A minibinder for a STY0301 family protein from Paraburkholderia

We start with a 65-residue minibinder that lays its fifth strand along a STY0301 family protein from Paraburkholderia. Binding and structures here are all computational predictions, and none comes from an assay.

The target: MVKSNLFAVAVIASLGAALTNQACATELTCLPSISVNESLSQPISQEWTPQVDTSPRFLQGITFFDDDPKKNASIVPTSDTALTGHDRIARWRFRSSGIPVWLGCRYEGTGIVLTRQLPASYKECQLVYGPDGVVKKISCD

The starting binder: MALRPPSDRPLPSFDEAIDYLLSLADVDAERDGDRKEGYAVVNGRTYYVEITKDGEMIRFVIQER

Predicted starting complex, target first:
């Protein structure tokens, strides 16, 4: 009875289908750092001298905004689960309305968020991140 | 030290989102169904705060006033 060979073929086909599904997501990128010039918005008395840190500001994390970022409506991740190798994956599920979602890239030591509008076809996004919150991969589908 | 939305903490339910906000600020807020809104004062700054559930999506609005 030589039926084990037929099962091996079926198993290979199943693995191939699973791998192709993962390849369809679109990868997004935040700048790994930004340079910021800071200054006072108002004059201050001459007894004070501002000292400004000019070190690069490294990517600290991401957020997704529901509609225009000026509304400051942030979408909360629906899950965050462990992966292998001490990484984690966070997921955001979006509503199916035509209201656009925006990616926001956040940087340490500054209030600057780099934002860009996402295609309305995206239904969910995910973030793989490592120890200390290091952003590793952003993808949407 | 501005009050900011949670970007590094998953909050998969409305009640967890409320608990998170209350851990960050003394919020004077009322709940109506899938919406909780009110005001918080943090470091002398006043914020309008709103948490909304819209289907599976949880959203925070935080706006300095």
């Amino acid at each position: 009875m030589v039926k084990s060979n037929l099962f091996a073929v079926a198993v290979i086909a199943s693995l191939g289908a699973a791998l192709t599904n993962q390849a369809c997501a679109t990868e997004l990128t935040c700048l790994p750092s930004i340079s910021v010039n800071e200054s006072l918005s108002q004059p201050i008395s001459q007894e004070w001298t501002p000292q400004v840190d000019t070190s690069p500001r490294f990517l600290q994390g991401i957020t997704f905004f529901d509609d225009d970022p000026k509304k400051n409506a942030s979408i909360v991740p629906t899950s965050d689960t462990a992966l292998t190798g001490h990484d984690r994956i966070a997921r955001w599920r979006f509503r199916s309305s035509g209201i656009p979602v925006w990616l926001g890239c956040r940087y340490e030591g500054t209030g600057i968020v780099l934002t860009r509008q996402l295609p309305a076809s995206y239904k969910e996004c995910q973030l793989v991140y490592g120890p200390d919150g290091v952003v590793k991969k952003i993808s949407c589908d | 030290m501005a009050l900011r939305p949670p970007s590094d903490r998953p909050l998969p339910s409305f009640d967890e989102a409320i608990d998170y906000l209350l851990s960050l600020a003394d919020v004077d807020a009322e709940r109506d169904g899938d919406r909780k809104e009110g005001y918080a004062v943090v470091n002398g700054r006043t914020y309008y705060v709103e948490i909304t559930k819209d289907g599976e999506m949880i959203r925070f609005v935080i706006q300095e006033r």

The binder's strand 5 pairs with the target, I58 making backbone hydrogen bonds to target V76 and F60 to target S74. Nearby, binder D54, E56 and R59 form salt bridges with target R95, R93 and D66, respectively. The binder's N-terminal loop also lies across the target, touching S74, V76 through D80, and R106. Each round alters the running best and is judged against it.

Round 1 brings R9K and P10A in the N-terminal loop, K36F in strand 2 and D54S in strand 4. Predicted affinity is higher, and all four carry forward. Position 9 still only grazes the target, and position 36 stays clear of it. A10 keeps the proline's contact with target P77 and S79 but not D80, S54 gives up the salt bridge to target R95, and binder P6 now meets target V76. We cannot single out the helpful substitution, but that salt bridge appears dispensable.

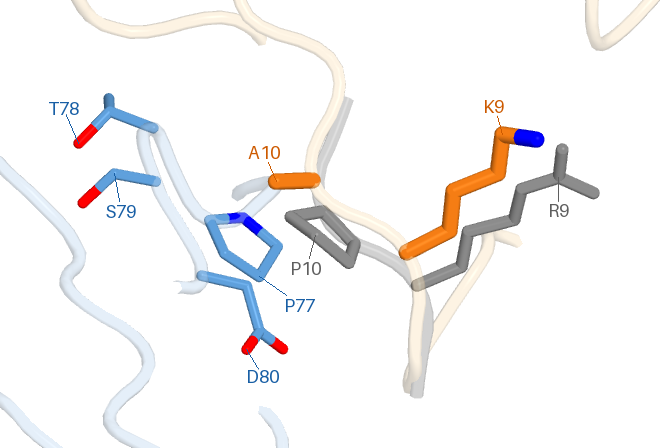
P10A and R9K near target P77 to D80, with old side chains gray, new ones orange and target residues blue. Here and below, any dashes link polar atoms that lie close in one sampled model; the text goes by what most predictions agree on, which may be fewer bonds.

Round 2 combines the loop substitutions L11W, P12E and E56D with R59A in strand 5. Predicted binding is weaker, so we drop them. W11 loses the leucine's packing against target V76 and its backbone bond to P77, while E12 loses a faint touch on target T78. D56 still pairs with target R93 but no longer packs there, and alanine at 59 cannot bridge to target D66. Any of these losses could matter.

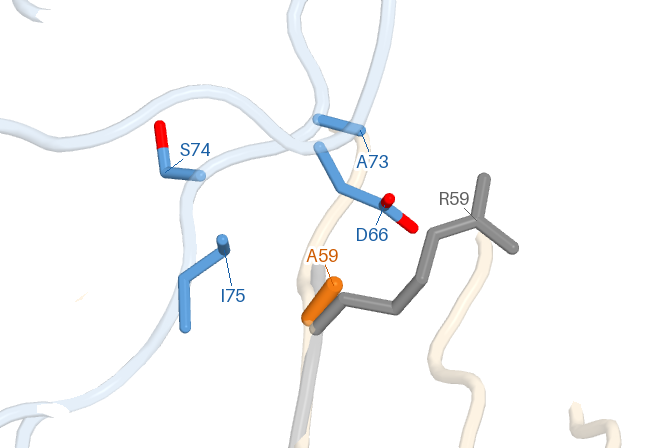
R59A beside target D66, A73, S74 and I75.

Round 3 tries E56W alone, in the loop before strand 5. This is expected to hurt, and the glutamate stays. Tryptophan still leans on target R93, but the salt bridge is gone, as is binder P6's contact with target V76. The arginine seems to prefer an opposite charge to a large ring.

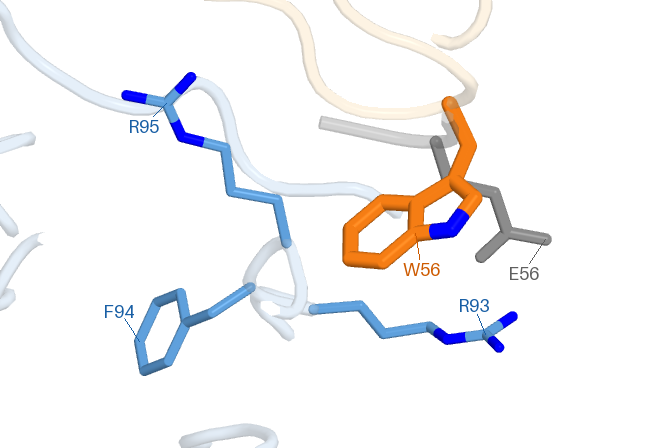
E56W beside target R93, F94 and R95.

In round 4, L11V and E56G in the loops join F60W and I62Y in strand 5. Predicted affinity decreases sharply, and none is kept. The variant cannot be placed reliably, so its contacts are unknown. Previously, L11 and F60 both rested against target V76, E56 paired with R93, and I62 made a backbone bond to N72, so much of the interface is altered at once.

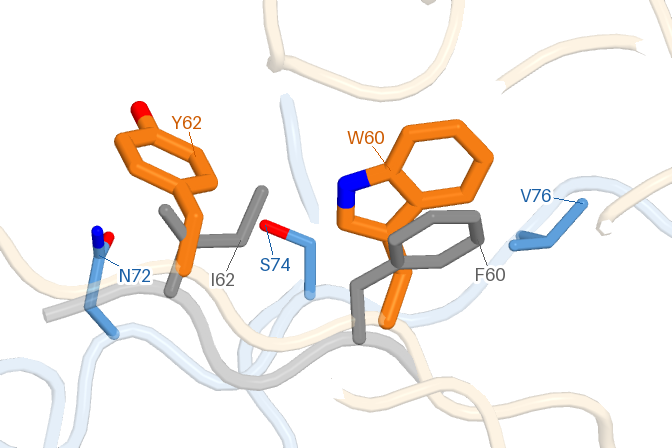
F60W and I62Y near target N72, S74 and V76.

Round 5 makes V61Y in strand 5. Predicted affinity is lower, and we keep valine. Where valine touches target A73, tyrosine also reaches K71 and N72, so more contact is not automatically better. The contacts don't explain the decline, though a compact, beta-branched residue may suit this paired strand.

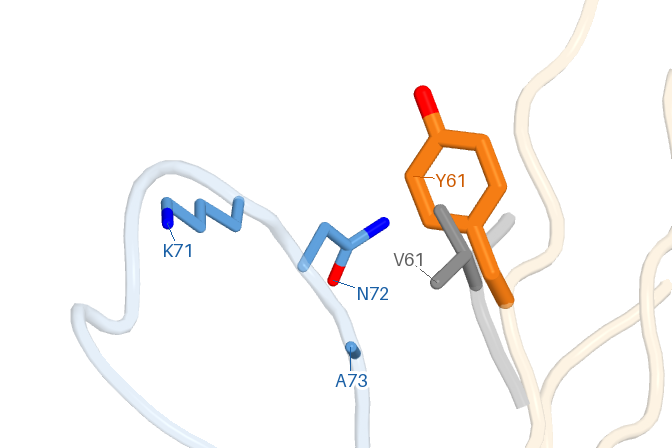
V61Y beside target K71, N72 and A73.

Round 6 pairs the loop substitutions A10Y and E56D. Predicted binding is much weaker, and both are discarded. No trustworthy binding arrangement emerges. Alanine sat against target P77 and S79, where a tyrosine may be too bulky, and aspartate has less reach toward target R93 than glutamate. Their effects cannot be separated.

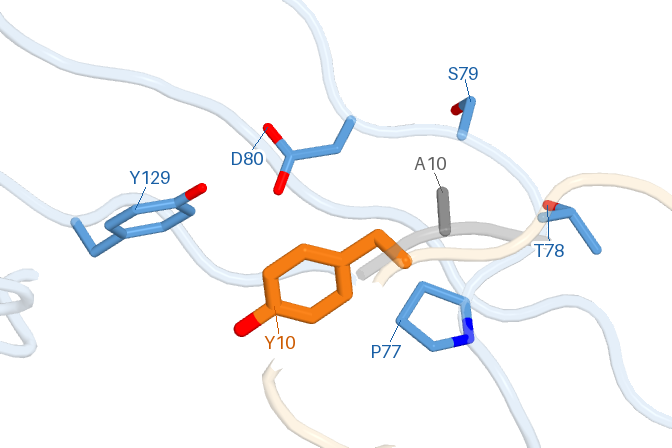
A10Y overlaid on the earlier design's pose, with target P77 to D80 and Y129.

Round 7 puts A10H in the N-terminal loop and I58N, R59I and F60Y in strand 5. Together they are expected to hurt greatly, and the running best stands. The variant's position is uncertain, but we know what is replaced: the small residue against target P77, two hydrophobic partners of target V76, and the charge facing target D66. The blame could fall on any of them.

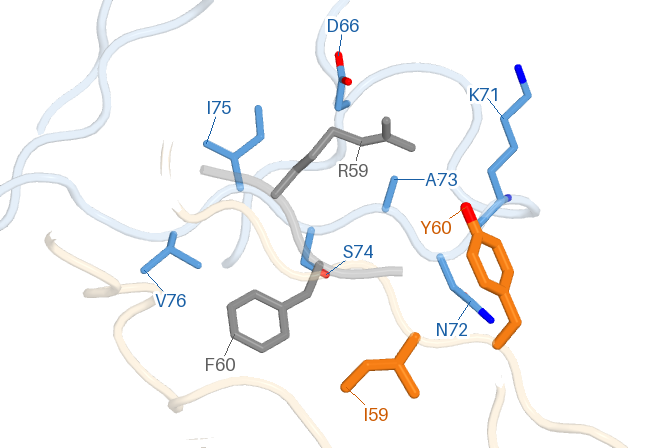
R59I and F60Y overlaid on the earlier design's pose, with target D66 and K71 to V76.

Round 8 tests F60H by itself in strand 5. Predicted affinity decreases, so phenylalanine remains. Histidine preserves the backbone pairing with target S74 and still touches V76. Elsewhere, binder R59 gains target A73 and binder P6 loses V76. Plausibly, a smaller, more polar ring is a poorer neighbour for the target's valine.

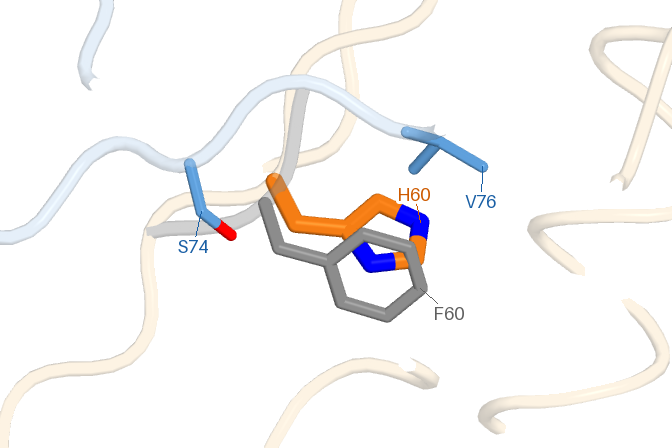
F60H beside target S74 and V76.

Round 9 brings L11R and E56Y in the loops, S54D in strand 4 and R59Y in strand 5. Predicted affinity is far lower, and we set them aside. There is no dependable model of this complex. The changes put a charge where leucine met target V76 and remove the charged partners of target R93 and D66. Restoring aspartate near target R95 does not rescue the combination.

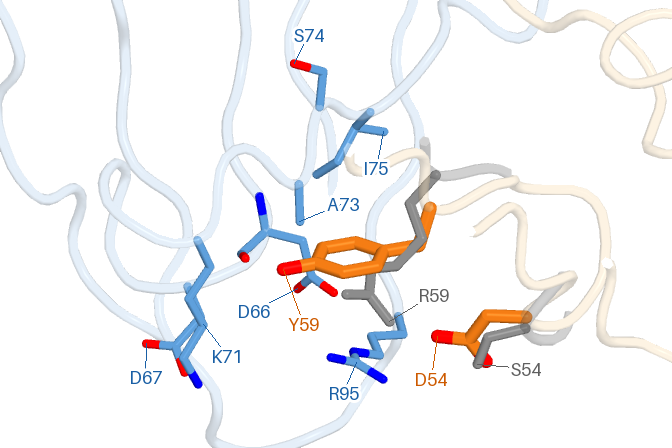
R59Y and S54D overlaid on the earlier design's pose, with target residues including D66, I75 and R95.

Round 10 makes P5D in the N-terminal loop. Predicted affinity increases, and this becomes the running best. Proline simply rested against target S74, whereas aspartate keeps that contact and adds a hydrogen bond. A short polar side chain seems a good match for this hydroxyl-bearing patch.

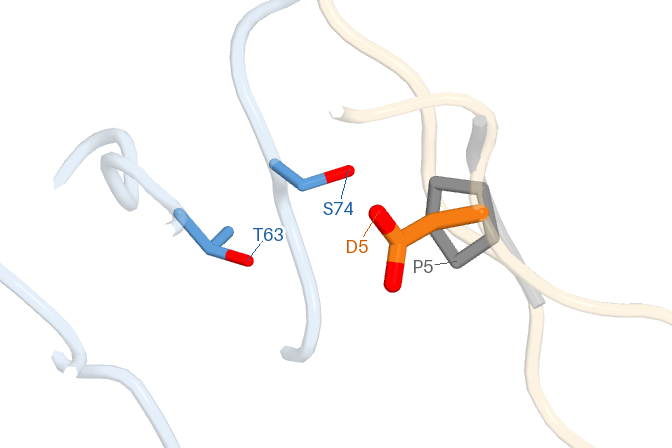
P5D beside target T63 and S74.

Round 11 combines R4P in the same loop with F14I in helix 1. The pair is expected to help, and both carry forward. Neither position holds a steady contact with the target, before or after, although binder Q63 now hydrogen bonds to the backbone of target K71. The benefit may be indirect, perhaps through the shape of the loop, and we cannot assign it to either substitution.

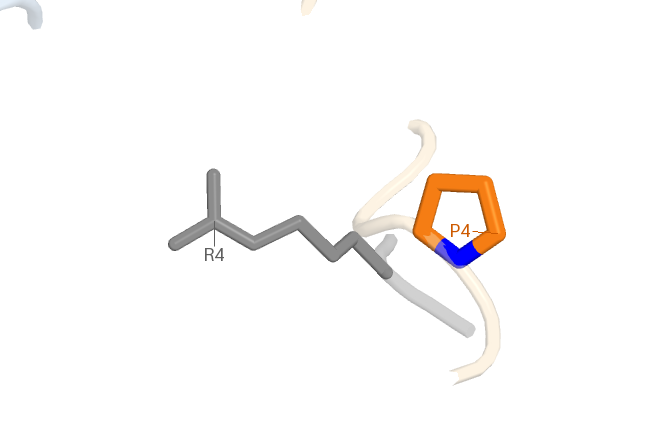
R4P, with no target residue close enough to draw.

Round 12 returns to the loop with D5P. Predicted binding is weaker, and aspartate stays. In the running best, D5 now only brushes target T63 and S74, and proline loses even that. So both directions of this swap favor aspartate, though the S74 hydrogen bond is unlikely to be the whole reason.

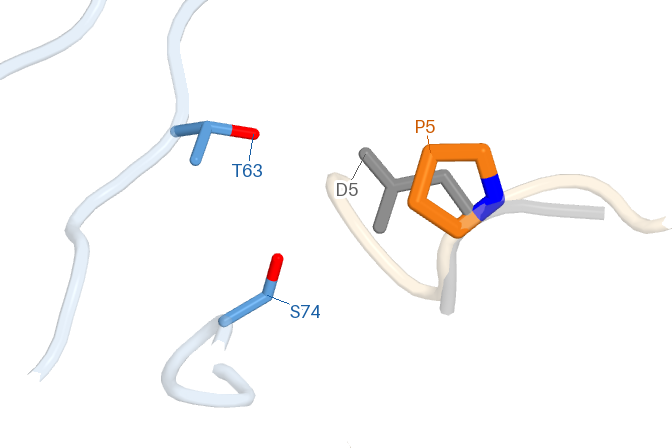
D5P near target T63 and S74.

Round 13 lengthens that side chain with D5E. Predicted affinity is lower, so we again retain D5. Glutamate trades the light contact with target T63 and S74 for a glancing one with R106, while binder P6 meets target S74 and binder S7 bonds to the backbone of target I62. The charge is unchanged, which suggests that length matters too.

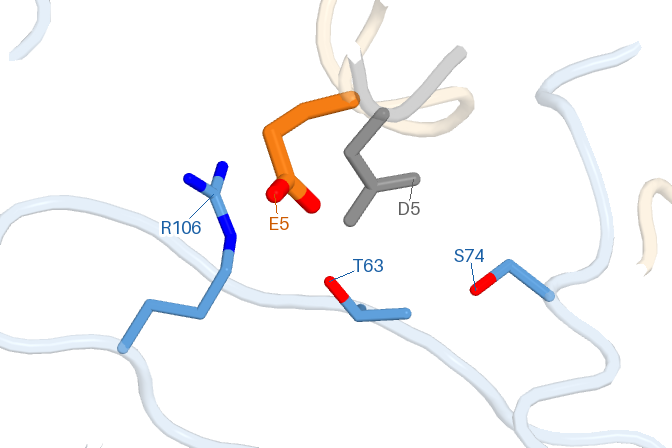
D5E near target T63, S74 and R106.

Round 14 makes A10P, further along the loop. It is expected to hurt considerably, and alanine is kept. A10 at this stage lies against target P77, S79 and D80, while proline holds only D80. Its rigid ring may keep the loop from settling, which hints that P10A contributed in round 1.

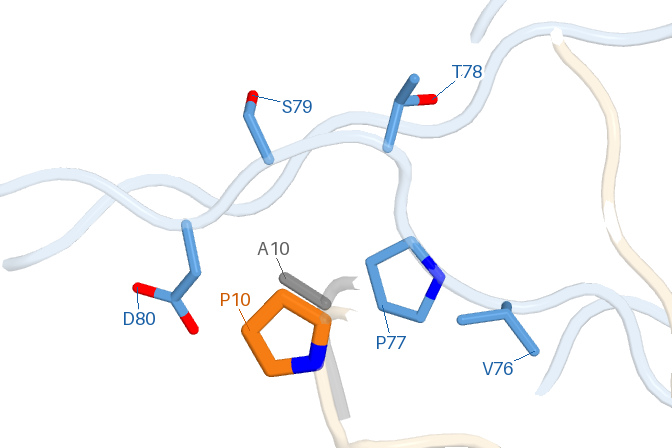
A10P beside target V76 to D80.

Round 15 joins P12E in the loop with M57Y in strand 5. Predicted affinity falls steeply, and neither is adopted. Tyrosine keeps the methionine's contacts with target D66, I75, F94 and R95 and adds a hydrogen bond to D66, while E12 loses the faint touch on target T78. The far end of the strand gains contact with target K71 and N72, but binder L11 loses its backbone bond to target P77, and binder S54 and E56 stop packing against target R95 and R93. Either substitution might be shifting the binder.

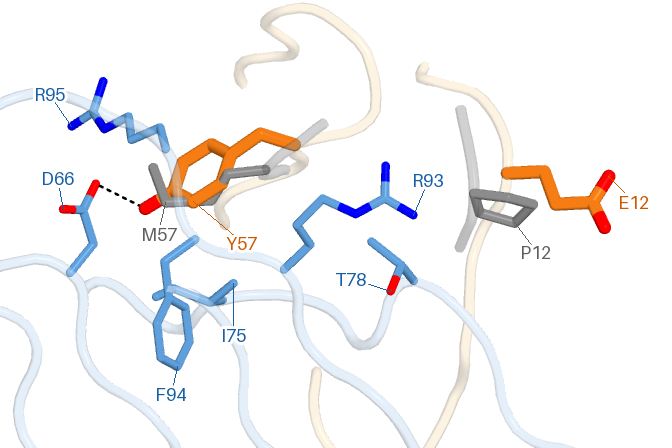
M57Y and P12E with target D66, I75, T78 and R93 to R95.

Round 16 pairs P12N in the loop with R59F in strand 5. Predicted binding is far weaker, and the running best is unchanged. The variant finds no convincing placement. P12 only skimmed target T78, whereas R59 lay against target D66 and A73 and formed a salt bridge with D66. Losing that bridge is a natural suspect, but losing the proline's stiffness could also matter.

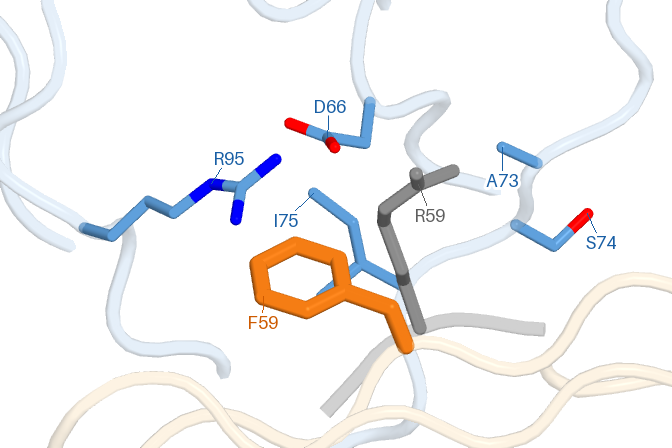
R59F near target D66, A73, S74, I75 and R95.

Round 17 makes N43R, in a loop away from the interface. Predicted affinity is higher, and we carry it forward. Neither asparagine nor arginine steadily touches the target. Elsewhere, binder D5 settles against target R106 and binder P6 against target S74, while binder S7 loses a hydrogen bond to target T63 and binder S54 leaves target R95. The contacts do not reveal how this distant change acts.

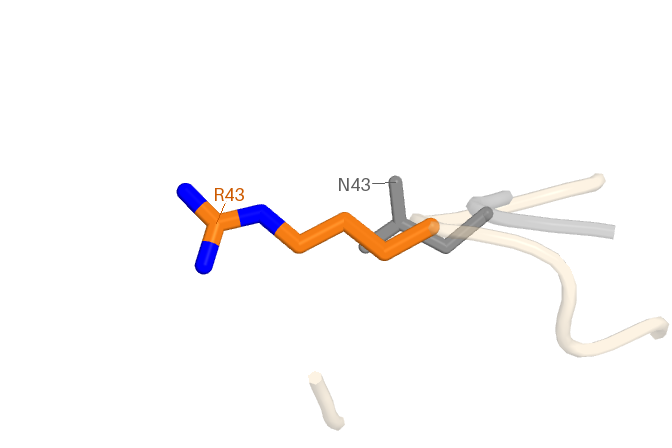
N43R, with no target residue near enough to show.

Round 18 combines D5S in the loop with F60Y in strand 5. Predicted affinity decreases markedly, and both are dropped. D5 now has a hydrogen bond to target T63 and a salt bridge to R106, and serine loses both, only grazing S74. Y60 keeps the strand pairing and the contact with target V76, and adds a hydrogen bond with target S74. Binder P6 and A10 lose target S74 and P77, respectively. A loosened loop is a plausible cause, though neither substitution is isolated.

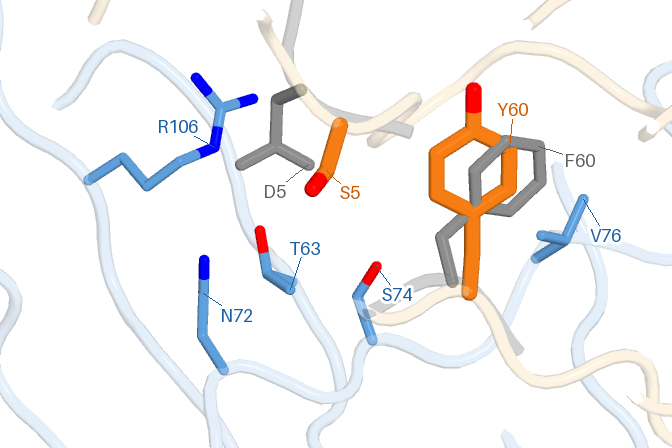
F60Y and D5S with target T63, N72, S74, V76 and R106.

Round 19 tries A10P in the updated loop. Predicted binding is much weaker, so alanine remains. Proline keeps target S79 and D80 but loses P77. Binder D5 also loses target T63 and R106, although binder S7 and S54 regain their contacts. Stiffening this position seems to disturb the loop several residues away.

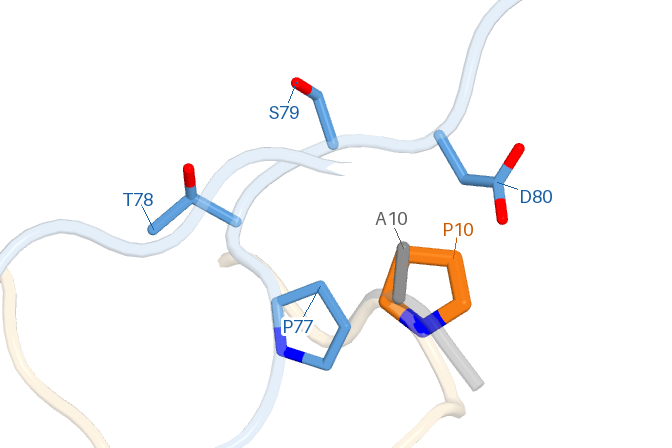
A10P beside target P77 to D80.

The best design overall comes from round 17 and carries R4P, P5D, R9K, P10A, F14I, K36F, N43R and D54S. Its predicted affinity is far higher than the starting design's, and its interface is modelled with confidence.

The final binder: MALPDPSDKALPSIDEAIDYLLSLADVDAERDGDRFEGYAVVRGRTYYVEITKSGEMIRFVIQER

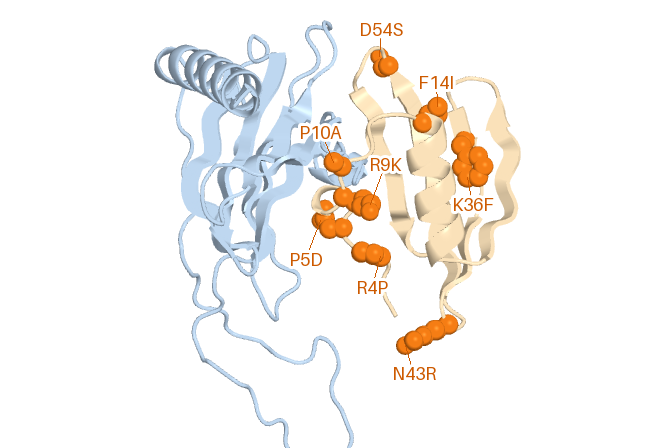
The whole final complex, with the target pale blue, the binder pale orange and side chains that differ from the start as orange spheres.

So what does this target want? The predictions favor a binder strand paired with target S74 and V76, with hydrophobic I58, F60 and the loop's L11 gathered around V76. They favor phenylalanine over histidine at binder 60, valine over tyrosine at 61, and glutamate over tryptophan at 56, facing target R93. Binder R59 pairs with target D66, and M57 lies against target I75 and F94. Keeping these, like L11, I58 and P12, looks prudent, although they were only changed in combinations.

In the binder's N-terminal loop, the predictions favor a short acid at 5, near target T63 and R106, which binder D8 also bridges, and alanine at 10 against target P77, S79 and D80. They disfavor proline at either position and glutamate at 5. They also disfavor giving up the salt bridges at binder 56 and 59, and adding bulky aromatic rings along the paired strand, even when those rings make new contacts.